Side-chain substitutions in a nanobody against YabP

The starting design is a 125-residue nanobody modelled against the sporulation protein YabP from Oscillospiraceae, where it lies across several strands and a C-terminal helix. All structures here are computed, and so is the direction of every change in binding, with no measurement to confirm it.

Target sequence: MEEEKRHFITMENREKLTITEVEDVESFDEEKVVVYTSMGTMTVIGSEFRIHKLNVEDGQLVIEGEIDEIKYSQTRETSNQGGFFSRLFQ

Starting nanobody: QVQLQESGGGLVQPGGSLRLSCAASGLGFVILAMGWFRQAPGKEREFVAMIRFIRSRTDYADSVKGRFTISRDNGKNTVYLQMDSLKPEDTAVYYCAAPYVAIGTPVKDGILASWGQGTQVTVSS

Co-folded model of the target and the binder:
């Protein structure tokens, strides 16, 4: 980490959510998105989710759909780091 | 769909080096990570190394730490596995794998995955 970065979320009409400082994507389906961010694990609940944009160079994720709930959980140094890729061993 | 093309396998003597390449292609997808697994005859496939494209974070199996290095071609969907100090127990078919997501369409099955066809690495005196 060379510099201090800030995590933002911006939501438009509960239909478009922009998330910054995304560190990994844990899971993504039509009703639930779970991502790791610099400020913790973020869970988004809703319907008809799709990815509008994911910029892996700056960690920006933009999702579209109907957004019902946004929840943060504290990040822990657990075996869940690495997200989906780690699950390929199951 | 994301398609993966592997190259760089071969026969090498113990202590030698090889460099594997994996190039991903496809439109309408974003690759989250790329990595390598290997499978020796009669054994289960095992994790070797991976690089996450977000934050370029790497992880290695204990058996290859210090000998193998995974890297990504800057801003591209190509990764390399530099294998140094090779041992006979590194003999296996090496597979590239990539989890990815689709852009712009509703996601029914979440994160998708692609696998390469495999490239043989043989370490023999």
């Amino acid at each position: 980490m060379e510099e201090e970065k800030r995590h933002f979320i911006t939501m438009e009409n509960r239909e478009k959510l922009t998330i910054t400082e995304v560190e990994d994507v844990e899971s993504f389906d039509e009703e639930k998105v779970v991502v790791y961010t610099s400020m913790g694990t973020m869970t988004v609940i809703g319907s008809e989710f799709r990815i509008h944009k994911l910029n892996v160079e700056d960690g920006q994720l933009v999702i579209e759909g109907e957004i019902d709930e946004i929840k943060y959980s504290q990040t822990r140094e657990t075996s869940n780091q690495g997200g989906f890729f780690s699950r390929l061993f199951q | 769909q994301v398609q993966l093309q592997e190259s760089g396998g071969g026969l090498v003597q113990p202590g030698g080096s090889l460099r594997l390449s994996c190039a991903a292609s496809g439109l309408g997808f974003v690759i989250l990570a790329m990595g390598w697994f290997r499978q020796a005859p009669g054994k289960e496939r095992e994790f070797v190394a991976m690089i996450r494209f977000i934050r370029s974070r790497t992880d290695y199996a204990d058996s290859v730490k210090g000998r193998f290095t995974i890297s990504r071609d800057n801003g591209k969907n190509t990764v390399y596995l530099q294998m140094d100090s090779l041992k006979p127990e590194d003999t296996a078919v090496y597979y590239c794998a990539a989890p990815y997501v689709a852009i712009g369409t509703p996601v029914k099955d979440g994160i998708l995955a692609s696998w390469g066809q495999g490239t043989q690495v043989t370490v023999s005196s």

Numbering is sequential along each chain, and residues belong to the nanobody unless marked as the target's. In CDR1, V30 and L32 rest on target L54 and V25, respectively. CDR2 covers target V22, E23 and V56, with R52 forming a salt bridge to target D24. CDR3 runs along target I51 and reaches target F28 to E30, while framework F37 and F47 meet the helix. This design is the initial running best, and each mutant is made from and compared with the running best of the moment.

The first mutant is A102→I, at a CDR3 alanine that only grazes target I51. Predicted affinity is essentially unchanged, so the starting design stays. Isoleucine makes the same glancing contact, suggesting that its extra bulk finds little to bury.

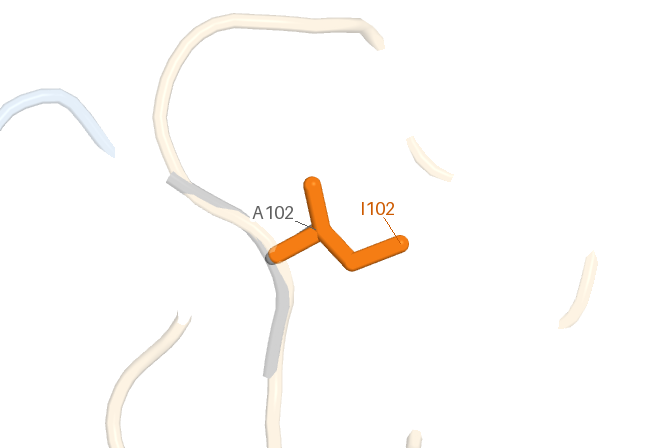
A102→I, with no target residue near enough to draw; close-ups show the old side chain in gray, the new one in orange and target residues in blue. In every panel, a dashed line is a polar contact in that particular model; the description keeps to bonds found in a majority of the models.

A102→G + I111→L trims that alanine and changes a CDR3 isoleucine lying against target V25 and F84. Predicted affinity falls, and the pair is dropped. L111 keeps target F84 but loses target V25, and V107 loses its backbone hydrogen bond to target F49. A poorer leucine fit or a more flexible loop could be responsible.

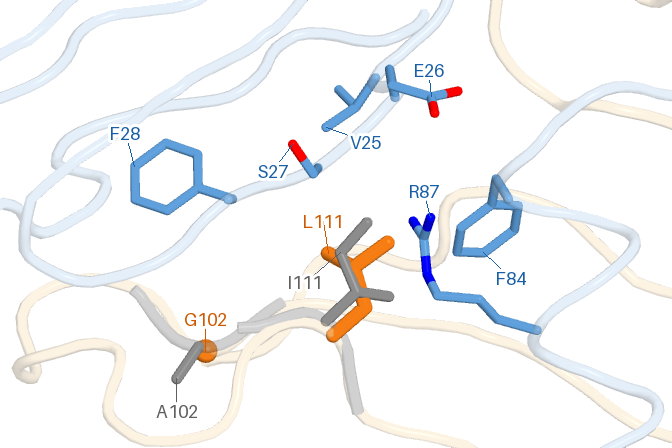
I111→L + A102→G, with target V25, F28, F84 and R87.

Next comes M34→F + G35→F + V107→Y + G110→H. The CDR1 residues M34 and G35 skim target F85. In CDR3, G110 skims target F28, and V107 contacts target F28 and D29 while pairing its backbone with target E30 and F49. The modelled interaction gets weaker, and the set is discarded. F35 gains helix contacts and H110 bonds to the backbone of target F28, but F34 has no steady partner and Y107 loses the backbone pairing. So many rings may crowd the site.

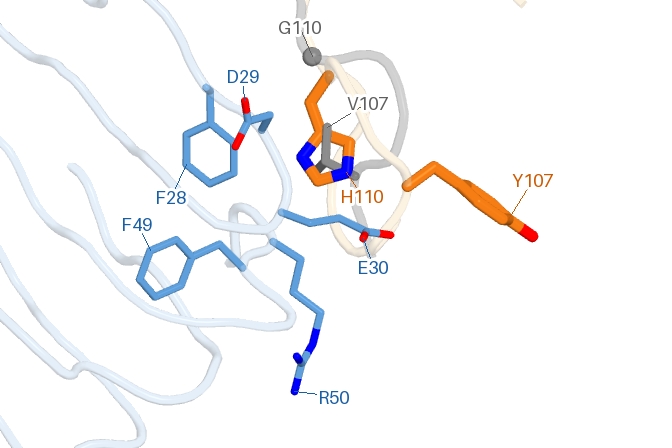
V107→Y + G110→H, with target F28, D29, E30 and F49.

V30→L + M50→V alters residues resting on target L54 and F85, respectively. Predicted affinity holds about level, leaving the running best in place. Both contacts survive, and L30 also reaches target I51, although R72 loses a salt bridge to target E57. These positions seem to tolerate modest hydrophobic swaps.

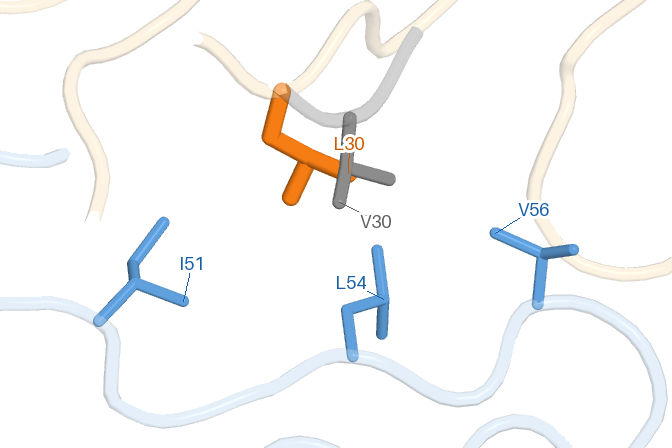
V30→L, with target I51, L54 and V56.

R57→Y + A113→V changes a CDR2 arginine with no steady partner and a CDR3 alanine against target F84. Predicted affinity decreases, so neither is kept. Y57 meets target E23, but V113 only brushes target L88, and the nanobody shifts, pulling V30 and L32 off target L54 and V25. The branched valine might fit poorly beside the helix, though its effect is not isolated.

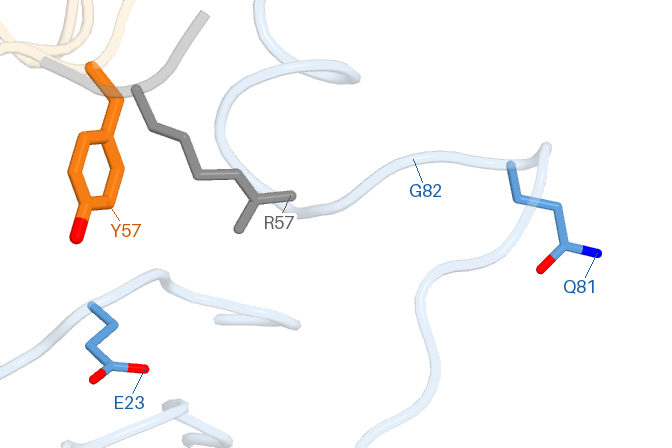
R57→Y, with target E23, Q81 and G82.

P99→R replaces a CDR3 proline that sits on target F84 and F85. Predicted affinity rises, and this becomes the running best. The arginine keeps contact with target F84 while adding a salt bridge to target D24 and a hydrogen bond to the backbone of target V25. It probably suits the spot because its long stem can lie against an aromatic ring while its charged tip reaches an acidic strand. The gain comes despite V107 losing some contacts.

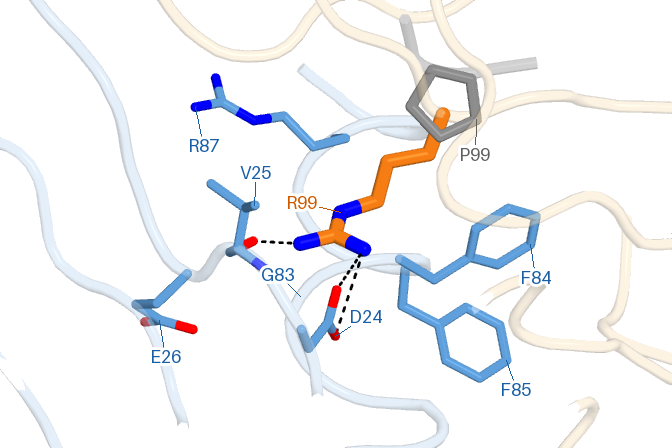
P99→R, with target D24, V25, F84 and F85.

F53→V shrinks a CDR2 residue leaning on target V56. The modelled interaction gets weaker, and phenylalanine stays. Valine still touches target V56, so the contacts alone do not explain the loss; the ring may cover that surface better or support the loop.

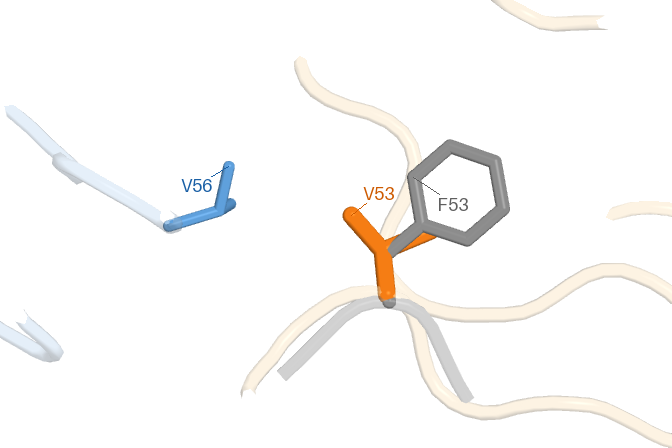
F53→V, with target V56.

R99→P + I111→L restores the proline in place of the arginine bonded to target D24 and V25, and changes I111, now against target V25 and S27. Predicted affinity falls, and the running best stands. P99 contacts the helix, and L111 keeps its strand contacts while adding target F84 and R87. The loss of the arginine's polar bonds is the likeliest cause, since arginine on its own outdid proline earlier.

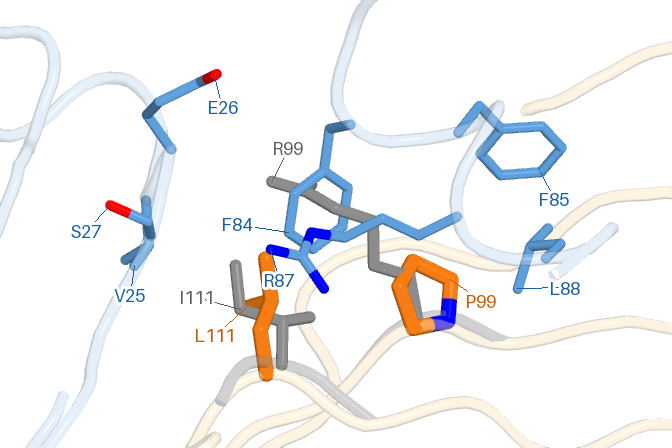
R99→P + I111→L, with target V25, S27, F84, F85 and R87.

F53→W + V101→W enlarges the CDR2 residue on target V56 and a CDR3 residue on target I51. Predicted affinity decreases sharply, and both are dropped. W53 hardly reaches target V56. W101 spreads over target I51, K53 and L54, but I103 loses its contact with target I51 and G104 its backbone hydrogen bond to the same residue. The large ring plausibly wedges CDR3 off the strand.

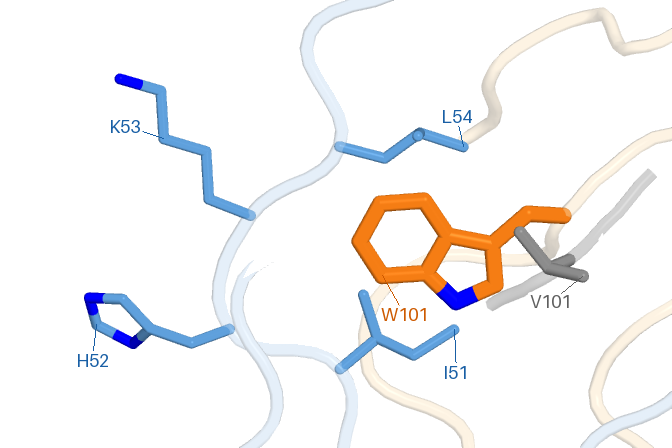
V101→W, with target I51, H52, K53 and L54.

In V30→R + R55→P + R57→F + G104→S, the outgoing residues are V30 on target L54, CDR2's R55 in a salt bridge with target E23, R57 loosely near target E23, T78 and N80, and G104 paired with the backbone of target I51. The modelled interaction gets much weaker, and the mutant is set aside. No reliable binding arrangement emerges, so its contacts cannot be read. Charge on a hydrophobic patch and proline's constraint on CDR2 are possible culprits.

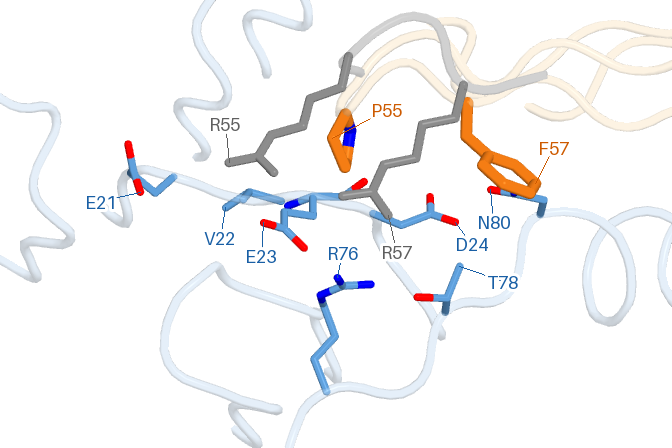
R55→P + R57→F laid onto the earlier design's pose, with target E21, E23, T78 and N80.

P106→Q changes a CDR3 proline touching target E30 and R50. There is little change in predicted affinity, and proline remains. Glutamine keeps target R50 and exchanges target E30 for target E48, apparently an even trade.

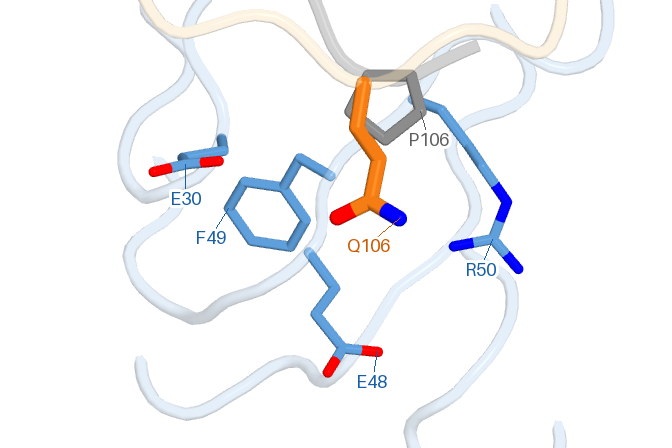
P106→Q, with target E30, E48 and R50.

M50→N + T105→E puts polar side chains where M50 now rests on target F84 and CDR3's T105 grazes target R50. The modelled interaction is about as strong as before, so nothing is carried forward. N50 lies against target F85. E105 forms no salt bridge with target R50, a reminder that nearby opposite charges need not pair.

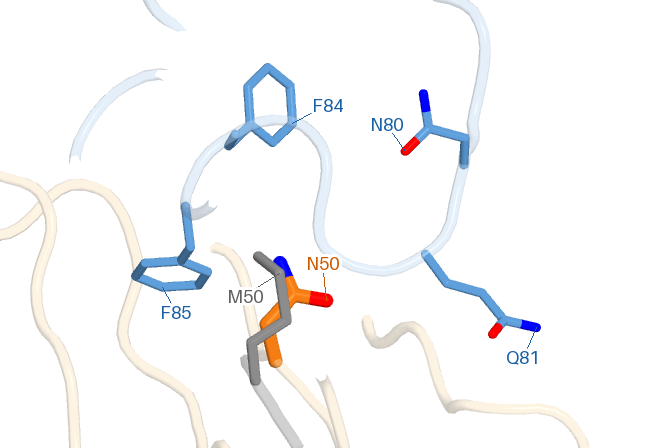
M50→N, with target N80, Q81, F84 and F85.

R55→Y + A102→L replaces the arginine paired with target E23 and the alanine at the edge of target I51. Predicted affinity increases, making this the running best. Y55 gives up the salt bridge but lies across target E23, D58 and G59 and hydrogen-bonds to the backbone of target V56 and D58. L102 remains peripheral. The new contacts point toward tyrosine, although leucine could help by shaping CDR3.

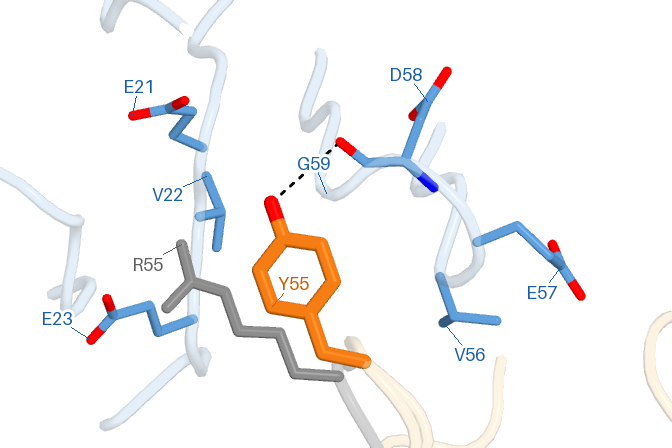
R55→Y, with target E23, V56, D58 and G59.

L32→V + Y55→E shortens the leucine on target V25 and replaces the tyrosine spanning target E23, D58 and G59. Predicted affinity falls steeply, and the pair is rejected. V32 no longer reaches target V25, while E55 loses the tyrosine's hydrogen bonds and puts a negative charge beside target E23. Lost packing and repulsion may both contribute.

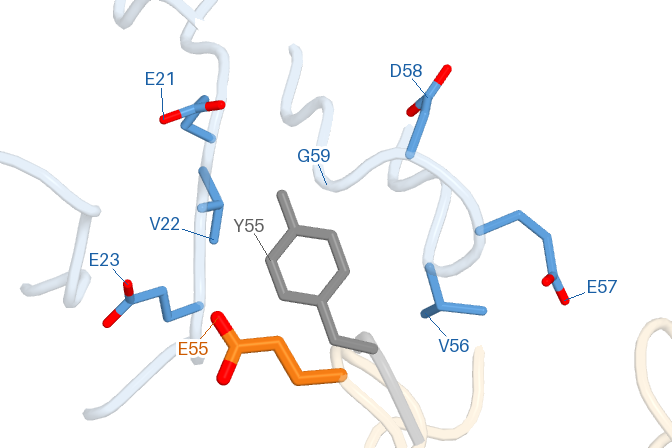
Y55→E, with target E21, E23, V56 and D58.

R57→S + P106→G removes an arginine now hydrogen-bonded to the backbone of target E23 and the proline against target E30 and R50. The modelled interaction gets far weaker, so both originals stay. S57 has no steady partner, G106 only skims target R50, and Y55 loses its backbone bond to target V56. Since glutamine was tolerated at 106, any harm there probably reflects a missing side chain or glycine's flexibility more than a need for proline.

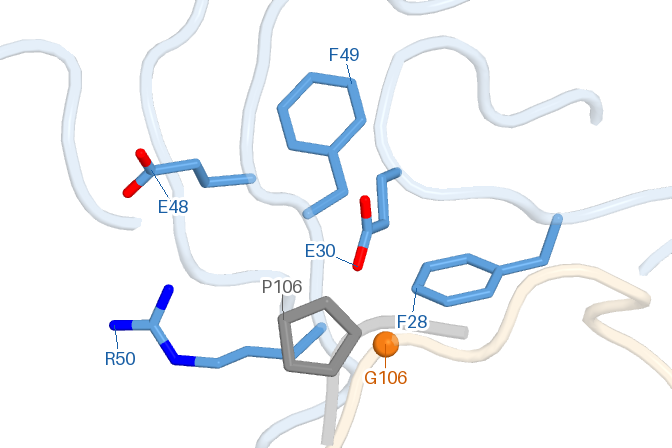
P106→G, with target F28, E30, E48 and R50.

G110→R adds a long side chain at the glycine that brushes target F28. Predicted affinity decreases, and glycine is retained. R110 lies against target F28 and bonds to its backbone, but F37, F47 and R99 lose helix contacts with target L88, F85 and R87, respectively. Histidine made the same local contacts in an earlier unsuccessful mutant, so bulk here may cost more elsewhere than it earns.

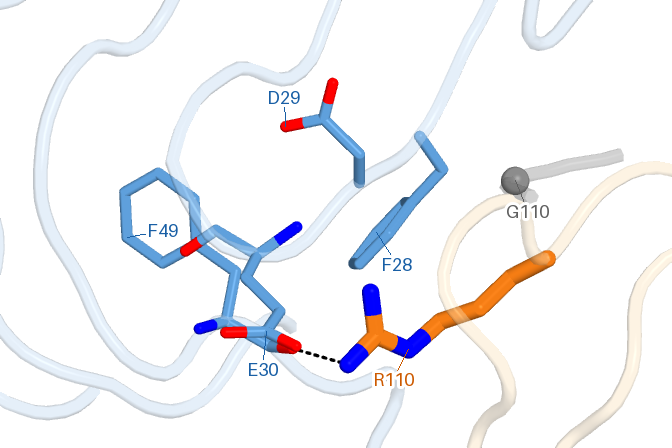
G110→R, with target F28, D29, E30 and F49.

A33→G + P106→I changes a CDR1 alanine now touching target F84, along with the proline on target E30 and R50. Predicted affinity rises, and both substitutions join the running best. I106 keeps the proline's partners and adds target E48, probably lying along the carbon stems of these charged residues. G33 has only light helix contact, while R52 gains target F84, F37 gains target G82 and Y60 hydrogen-bonds to target Q81. Removing the methyl may let the helix resettle, but either substitution could supply the gain.

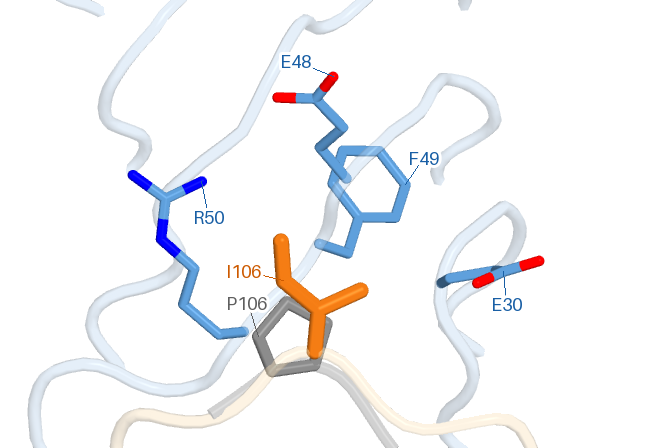
P106→I, with target E30, E48 and R50.

D59→N neutralizes a CDR2 aspartate resting on target Q81. Predicted affinity stays much the same, and the running best is unchanged. Asparagine has no steady target contact, which suggests that this one contributes little.

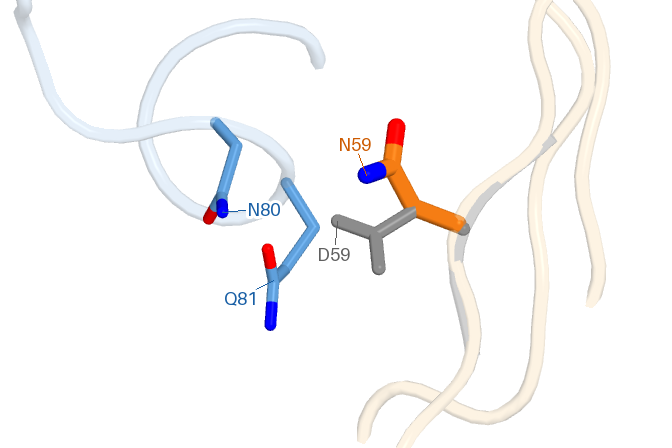
D59→N, with target N80 and Q81.

Y55→G + A98→L + G104→D + V107→I changes CDR2 and CDR3 together. Y55 covers target E23, D58 and G59 and bonds to the backbone of target V22 and V56. A98 grazes target F85, while G104 and V107 pair with the backbone of target I51 and E30, respectively. The modelled interaction gets stronger, and the whole set is kept. D104 preserves its backbone bond and adds a hydrogen bond to target H52, despite the like charge of target E64 nearby. G55, L98 and I107 make only light contact. The bond to histidine may help, but the contacts do not fully explain a gain that comes with losing the tyrosine.

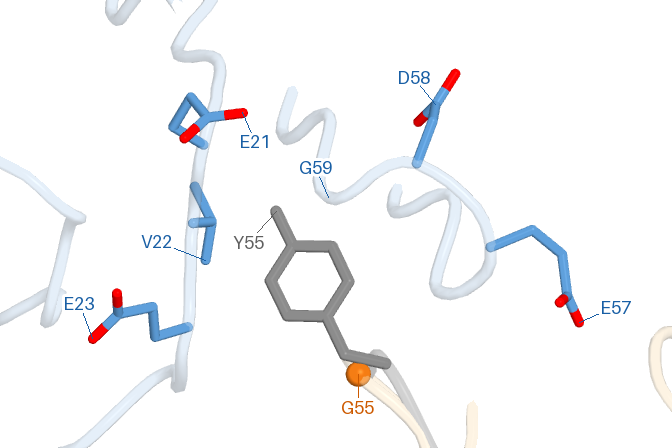
Y55→G, with target V22, E23, D58 and G59.

That mutant is the best overall, with a confidently modelled interface and a large increase in predicted affinity over the start. It carries A33→G + R55→G + A98→L + P99→R + A102→L + G104→D + P106→I + V107→I.

Final nanobody: QVQLQESGGGLVQPGGSLRLSCAASGLGFVILGMGWFRQAPGKEREFVAMIRFIGSRTDYADSVKGRFTISRDNGKNTVYLQMDSLKPEDTAVYYCALRYVLIDTIIKDGILASWGQGTQVTVSS

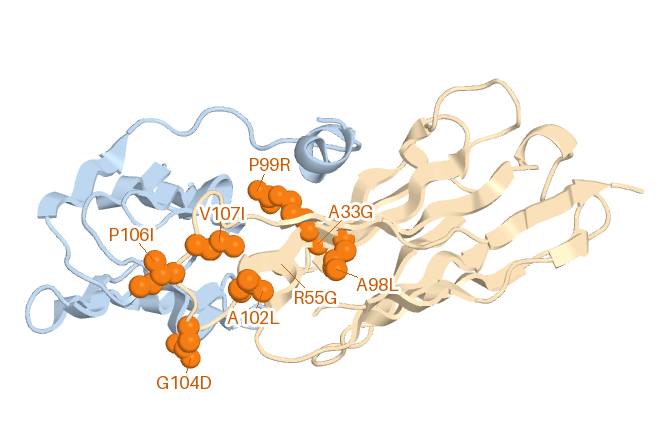
The final complex, with the target in pale blue, the nanobody in pale orange and side chains that differ from the start as orange spheres.

The predictions favor a binder that holds the target's strands and helix together. The clearest preference is for arginine at 99, which joins R52 at target D24, bonds to the neighboring backbone and rests on target F84. Hydrophobic side chains appear to suit the surrounding surface: L32 and I111 on target V25, F53 and I54 around target V56, V101 and I103 on target I51, and F37 and W115 against the helix. Backbone pairing between position 104 and target I51 looks worth preserving. Aspartate at 104, isoleucine at 106 and glycine at 33 all belong to favored combinations, though none was tested alone.

The predictions argue against valine at 53 and arginine at 110, where glycine is preferred. Evidence from combined substitutions also cautions against tryptophan at 101, shortening L32, replacing R57, glycine at 106 and glutamate at 55 beside target E23, a position where both tyrosine and glycine feature in gains. Added bulk is a poor bet wherever it displaces existing backbone bonds or helix contacts.